# Recognizing a mixed polar and aromatic surface on a phosphoesterase

A surface that mixes charges with exposed rings poses a chemical problem: a partner that covers the nonpolar patches also displaces water from the polar groups beside them. The target here, a predicted phosphoesterase or phosphohydrolase from Bacillota, presented such a surface to a three-helix minibinder of 64 residues.

Target sequence: MNYYISDLHLFHENSIKFDERPFDSLDEMHETIKKRWNSKITNGDRVFILGDISYRGKNEDLIAYISTLKGQKILVKGNHDDVSDYRYHQLFAEICDYKEIHDSANGKSYNLVLSHYPIFSWKRMGKGFFLLYGHTHDSNEDAYYQSCLMKMVESDCQHVYKTEVRAINVGCMKPWMNYEPRTLTELLSYSQ

Starting binder sequence: SEAARYLRWILRKFGRKFRAVAENAGSPDAERELQFVMLRFRQHLTAYYKQYVTPEGIAAAARR

In silico complex, binder last:
């Protein structure tokens, strides 16, 4: 099963205040994330982390914490991901800047573009390829990006968008994420 | 409960934001901010409802 999440900002206390995360401490946040992650994910599952798993972390506590999270982890790099440490590389089955994958939800097949950053246009955007992204957290910037996307689709005077256009922010602080990895089925259900 | 704590957190978070908008009422900045705050609040309530109130959401939460 494929799962998606981003912008964990592990061991970054200021992220709790910045995102208004519903935790009183890093310890509470880390315990909650680990419990939710490991309650639904097995080592046979794949977890795509769309960047900013930590804030410049190279400490042993970070590496130990990530090692307790089940599943085969794939990192799509964000702007705060320092991947110079070989021990950090060992935590991930793959580290990349961008990825295209196939997935399914509710008996339907989907093609996904995975990027840390929201992008203005992506491969086959109007032909059934959905974007999963992070970076903008739960912010007015994210709301503005979504409104711009909607305006592009509504103004399609040349009829280039043949199917539904969808971009979903998988930042862990987004309400549909609720600090746990989500399947495509959950994302399509909860983010509307 | 987890559900009750999360709902209280949503209401506290957006209560602060709506009060800030009200303090600047009538300005173009406040009107733009209100539009974003309303959208984000709706997203939070919708996600809460689907995760903790629907039969499917309740069943999924119980398995955690």
């Amino acid at each position: 099963m494929n799962y998606y999440i981003s912008d964990l900002h592990l061991f970054h206390e200021n992220s709790i205040k910045f995102d208004e995360r519903p935790f009183d401490s890093l310890d509470e946040m880390h315990e909650t994330i680990k419990k939710r992650w490991n309650s639904k994910i097995t080592n046979g599952d794949r977890v795509f982390i769309l960047g900013d798993i930590s804030y410049r972390g190279k400490n042993e506590d970070l590496i130990a914490y990530i090692s307790t999270l089940k599943g085969q982890k794939i990192l799509v790099k964000g702007n705060h991901d320092d991947v110079s440490d070989y021990r950090y590389h060992q935590l991930f089955a793959e580290i990349c800047d961008y990825k295209e994958i196939h997935d399914s939800a509710n008996g339907k097949s989907y093609n996904l573009v995975l990027s840390h950053y929201p992008i203005f246009s992506w491969k086959r955007m109007g032909k059934g390829f959905f974007l999963l992204y992070g970076h903008t957290h739960d912010s007015n910037e994210d709301a503005y990006y979504q409104s711009c996307l909607m305006k592009m689709v509504e103004s399609d005077c040349q009829h280039v968008y043949k199917t539904e256009v969808r971009a979903i922010n998988v930042g862990c602080m987004k309400p549909w994420m609720n600090y746990e990895p989500r399947t495509l089925t959950e994302l399509l259900s909860y983010s509307q | 409960s987890e559900a009750a704590r999360y709902l209280r957190w949503i209401l506290r978070k957006f209560g602060r934001k709506f009060r800030a908008v009200a303090e600047n009422a009538g300005s173009p900045d406040a009107e733009r901010e209100l539009q974003f705050v309303m959208l984000r609040f709706r997203q939070h309530l919708t996600a809460y409802y689907k995760q903790y109130v629907t039969p499917e959401g309740i069943a999924a939460a119980a398995r955690r």

All structures and binding effects described here were computed, and none was measured.

At the start, the binder's first helix faced the target's acidic E20 and D138. Its second helix ran from target A143 and Y144, past D138, to target P175, W176 and Y190. Each mutant was made from, and compared with, the reference, meaning the best design so far. Edits were carried forward only when a mutant became the new reference.

## The long contact helix and the acidic loops

The predicted interface of K17H/F36T/K50S was likely worse than that of the reference. Binder F36 had rested against target N140, A143 and Y144, whereas the small threonine reached only N140. Histidine replaced a salt bridge to target E20 with a hydrogen bond and packing, and serine lost a hydrogen bond to the backbone of target S189. Any of these changes could have contributed.

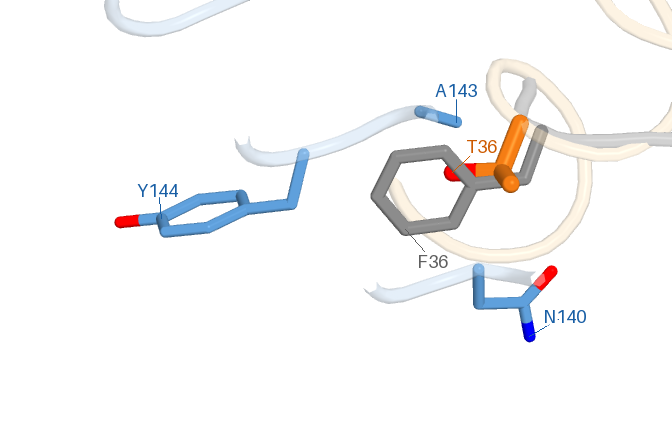
F36T, with the old side chain in gray, the new one in orange, and target N140, A143 and Y144 in blue. Each close-up shows one of several predicted models, with close polar atoms joined by dashes; some don't hold up in repeat predictions, and the text doesn't count them.

I'd call E33P/Q43M/Q51L a heavy loser for predicted binding. Binder E33 had hydrogen-bonded to target N140, Q43 had lain against target W176, and Q51 had bonded to target P175, N178 and R182. The mutant could not be placed reliably. Proline may have disrupted the second helix, although its effect was not isolated.

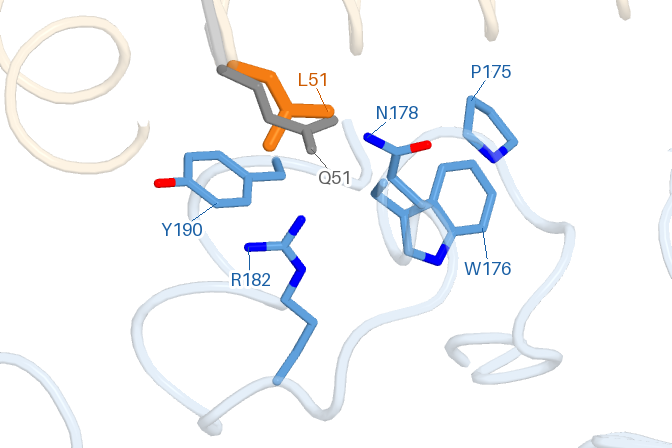
Q51L beside target P175, W176, N178, R182 and Y190.

For E2M/K13L/A60G, predicted affinity went down. The edits removed the charges behind two salt bridges, from binder E2 to target R36 and from binder K13 to target D138, and put a flexible glycine in the third helix. No dependable bound arrangement emerged to show which mattered.

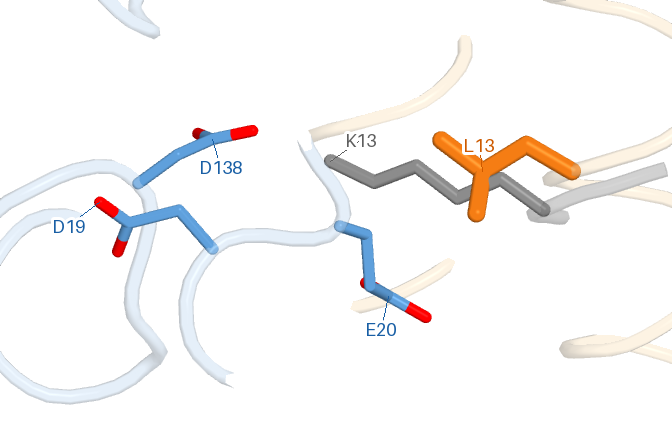
K13L beside target D19, E20 and D138.

With R40Q alone, the modelled interface was likely poorer than the reference's. The arginine had formed a salt bridge with target D138 and hydrogen bonds to its backbone and to target N140. Glutamine bonded only to the backbone of target S139, and binder K13 also lost its bridge to D138. In this setting, leaving that carboxylate without its positive partners appeared costly.

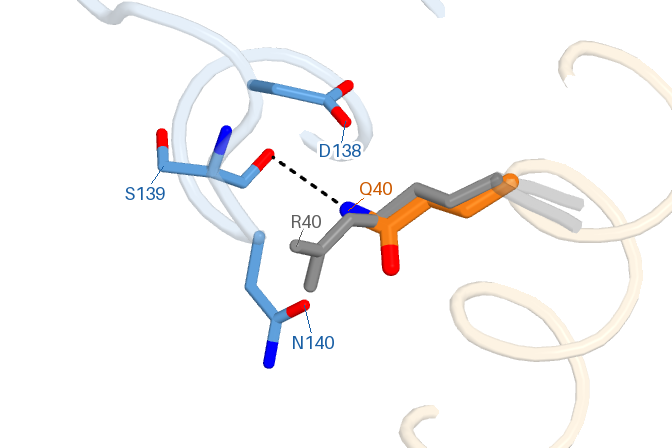
R40Q beside target D138, S139 and N140.

I'd rate E31P/E33D/H44Y neutral for predicted binding. Tyrosine preserved the histidine's hydrogen bond to target D138 and its contact with target P175, which may explain the tolerance. The shorter aspartate only grazed target N140, and binder position 31 made no lasting contact before or after.

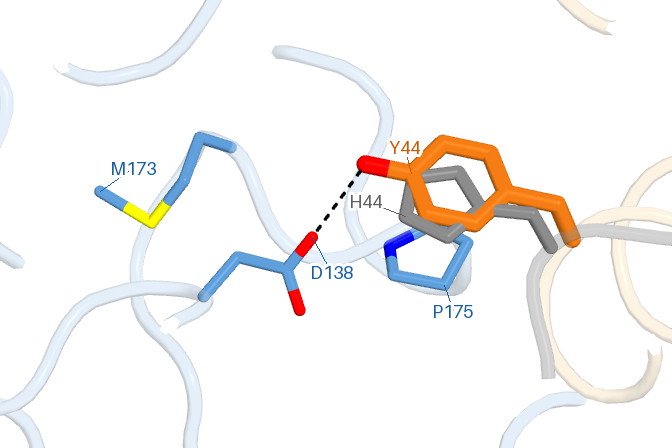
H44Y beside target D138, M173 and P175.

## The binder's periphery and the target's proline–tryptophan loop

Expected affinity stayed flat with V21I. Neither side chain engaged the target steadily, so the added carbon in the first helix apparently had little to act on.

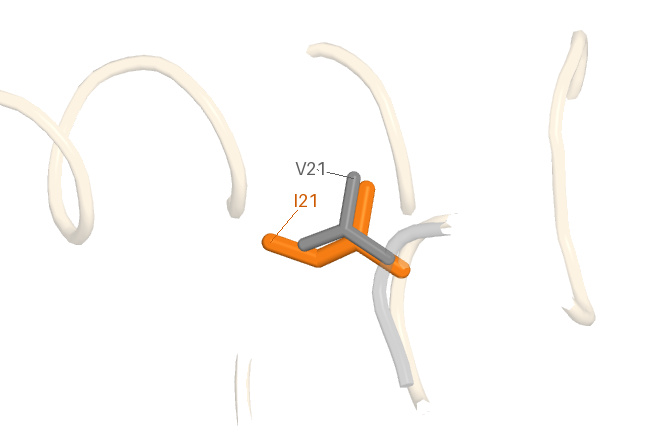
V21I, with no target residue near enough to be drawn.

The computed interface of Q43L/A47V/K50R was likely far worse than that of the reference. The original residues had met target W176, P175 and the S189–Y190 pair, respectively, but the mutant found no reliable placement. Branched valine might have crowded target P175 where alanine had fitted, though either companion edit could have been responsible.

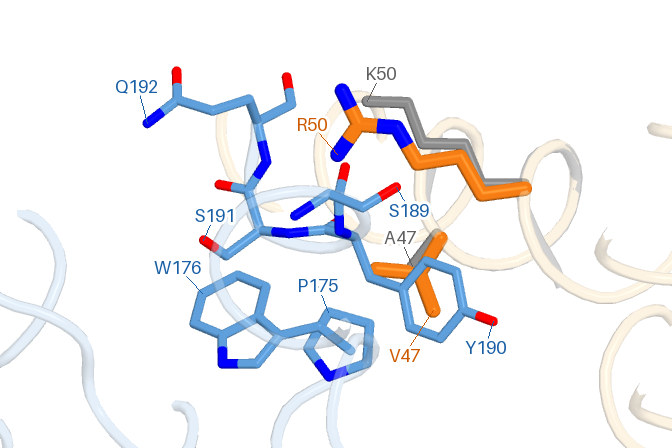
K50R and A47V laid onto the reference pose, near target P175, W176, S189 and Y190.

I'd count R40N/A47V/Q51Y a loser by a wide margin in predicted binding. It removed the arginine paired with target D138 and enlarged two side chains facing target P175, and its bound position was uncertain. A47V had now appeared in two large setbacks, which raised suspicion without establishing a cause.

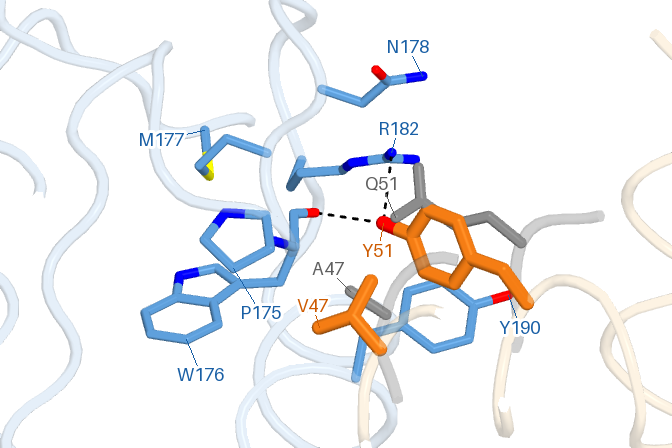
Q51Y and A47V near target P175, W176, N178, R182 and Y190.

For Y6R, predicted affinity went up, and the mutant became the reference. Tyrosine had skimmed target P175 and N178, and arginine merely skimmed P175. Binder W9 gained packing against target E20, while binder E2 and R40 lost their salt bridges. These contacts did not explain the improvement.

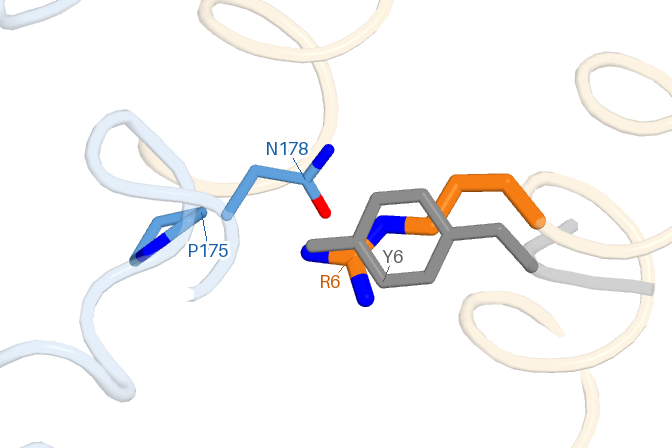
Y6R beside target P175 and N178.

## Around the target's C-terminal tyrosine

The predicted interface of K50Y was likely equal to that of the reference. Lysine already lay against target Y190 and hydrogen-bonded to target Q192. Tyrosine kept both interactions and spread over target S189 and Q192, but the broader contact brought no evident benefit, and lysine stayed.

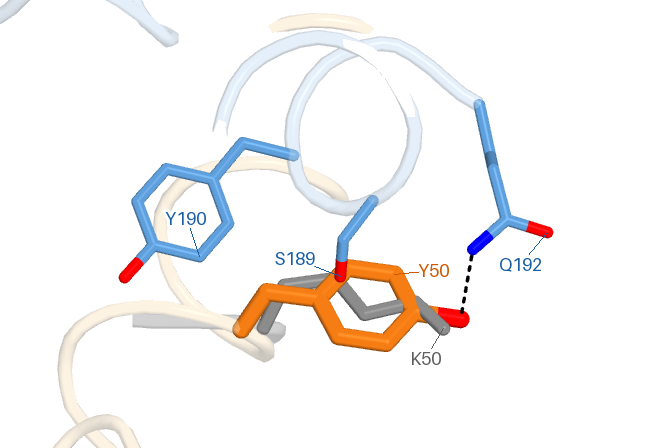
K50Y beside target S189, Y190 and Q192.

I'd call R42P/T46W/Y52T a severe loser for modelled binding. The original residues had only brushed the target, around Y190, Q192 and N178, yet the mutant had no trustworthy bound pose. A mid-helix proline or a bulky tryptophan could plausibly have disturbed the neighboring contacts.

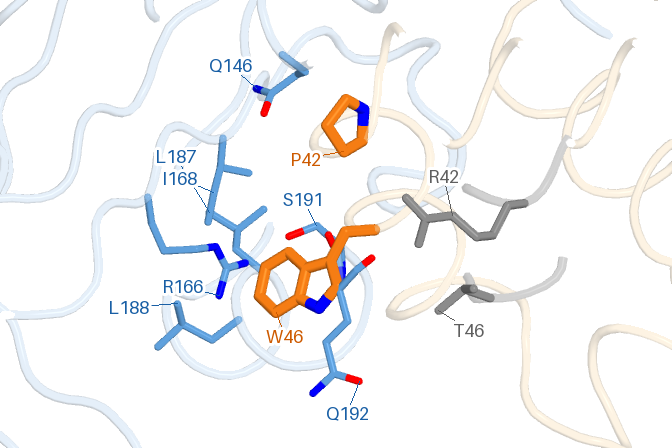
T46W and R42P laid onto the reference pose, near target Q146, L188, S191 and Q192.

With R40Q/Q51M, expected affinity rose, and both edits entered the reference. Methionine exchanged hydrogen bonds to target P175 and R182 for packing against target W176 and N178, while still touching Y190. Its flexible, nonpolar chain seemed suited to those aromatic rings. Binder Q40 bonded to target N140 and the S139 backbone.

Since R40Q alone had been unfavorable, methionine was the likelier contributor. However, binder R40 had already lost its salt bridge in the Y6R background, so replacing it may also have become cheaper.

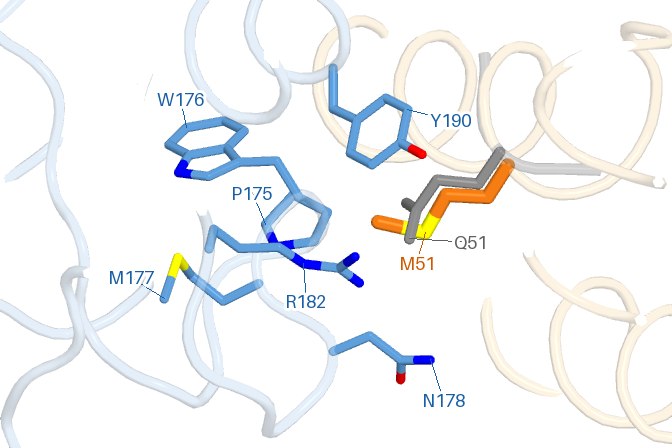
Q51M among target P175, W176, M177, N178, R182 and Y190.

## The alanine–tyrosine patch, the nearby aspartate and outlying positions

The modelled interface of Q35E/F36L/A61Q was likely better than that of the reference, and all three edits were kept. Leucine still covered target A143 and Y144 but gave up phenylalanine's contact with the polar target N140. Binder positions 35 and 61 had no steady partners before or after. Leucine may have fitted the nonpolar patch more comfortably, but it was never tested alone.

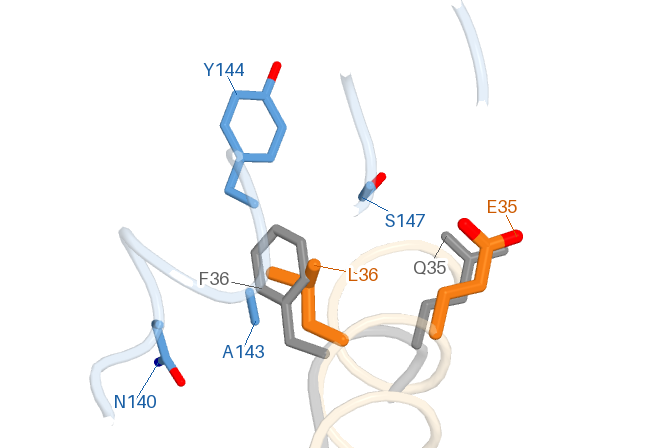
F36L and Q35E beside target N140, A143, Y144 and S147.

I'd judge V53L neutral for predicted binding. Neither hydrophobic residue made persistent contact with the target, and the reference retained valine.

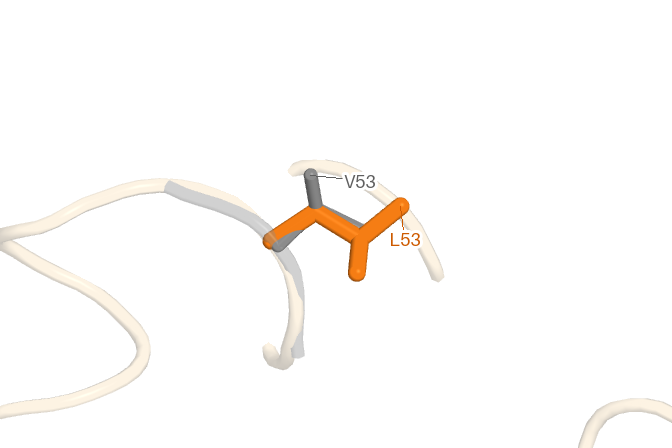
V53L, with no target residue close enough to show.

For R6K/L36Q/A60Q, computed affinity fell. Binder R6 had by then formed hydrogen bonds to target N178 and the P175 backbone, and lysine kept neither. Glutamine at binder position 36 lost contact with target Y144, while that at position 60 only grazed target E186 and Y190. Losing either the arginine's multiple donors or the leucine's nonpolar cover could have accounted for the decline.

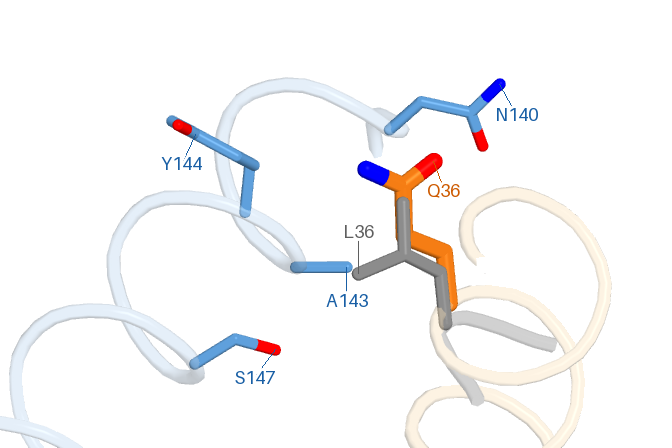
L36Q beside target N140, A143, Y144 and S147.

The predicted interface of H44Q was likely far worse than the reference's. Glutamine still touched target P175 but lost the hydrogen bond to target D138, and binder W9, Q40 and K50 lost their bonds to the target's backbone. Together with the earlier tolerance of tyrosine, this suggested that the position needed a donor held toward D138 by a rigid ring.

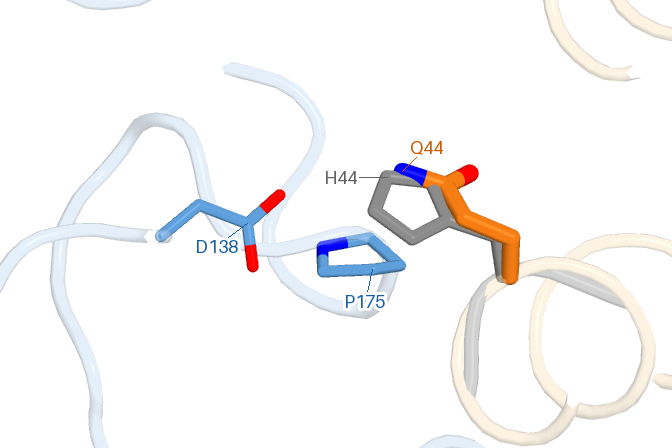
H44Q beside target D138 and P175.

I'd call R32L/Y48V/I58R a winner for predicted binding, and it became the reference. Leucine settled against target Y144, which arginine had scarcely reached, and binder E35 gained a hydrogen bond to target S147. Binder positions 48 and 58 had no steady target contact in either form. Wider nonpolar cover of Y144 was a plausible explanation, though the three edits were not separated.

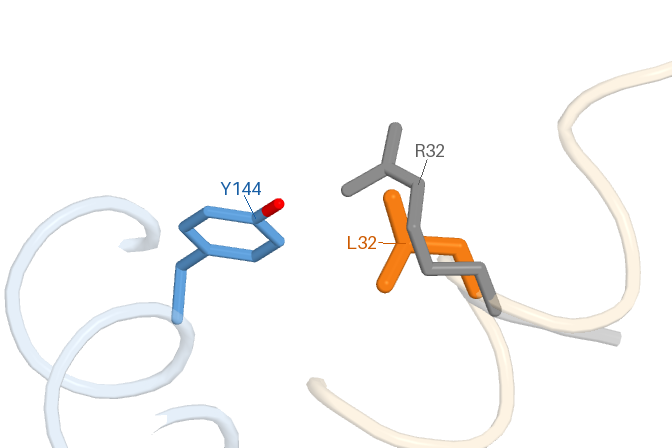
R32L beside target Y144.

## The interface as a whole

That mutant was the best design overall, with far better predicted binding than the start and a confidently modelled interface. It carried Y6R/R32L/Q35E/F36L/R40Q/Y48V/Q51M/I58R/A61Q.

Final binder sequence: SEAARRLRWILRKFGRKFRAVAENAGSPDAELELELVMLQFRQHLTAVYKMYVTPEGRAAQARR

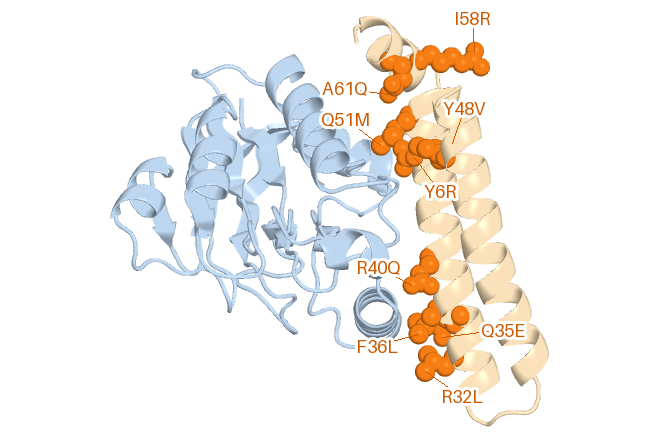
The whole final complex, with the target in pale blue, the binder in pale orange and side chains that differ from the start as orange spheres.

The predictions favored a second helix with a polar center and nonpolar contacts on either side. The clearest preference was at binder position 44, for a ring able to hydrogen-bond to target D138, while nearby Q40 bonded to target S139 and N140. On one side, binder L32, L36 and L39 covered target A143 and Y144, and E35 paired with target S147 and K151. On the other, the binder's small A47 and flexible M51 fitted the surface of target P175, W176 and Y190. In the first helix, arginine was favored at position 6, while W9, K13 and R16 engaged target E20.

The predictions disfavored glutamine at binder position 44 and the removal of R40 while it held a salt bridge. On the weaker evidence of combined edits, they also argued against polar residues at position 36, valine at 47, proline at 33 or 42, and stripping the first helix of its charged contacts.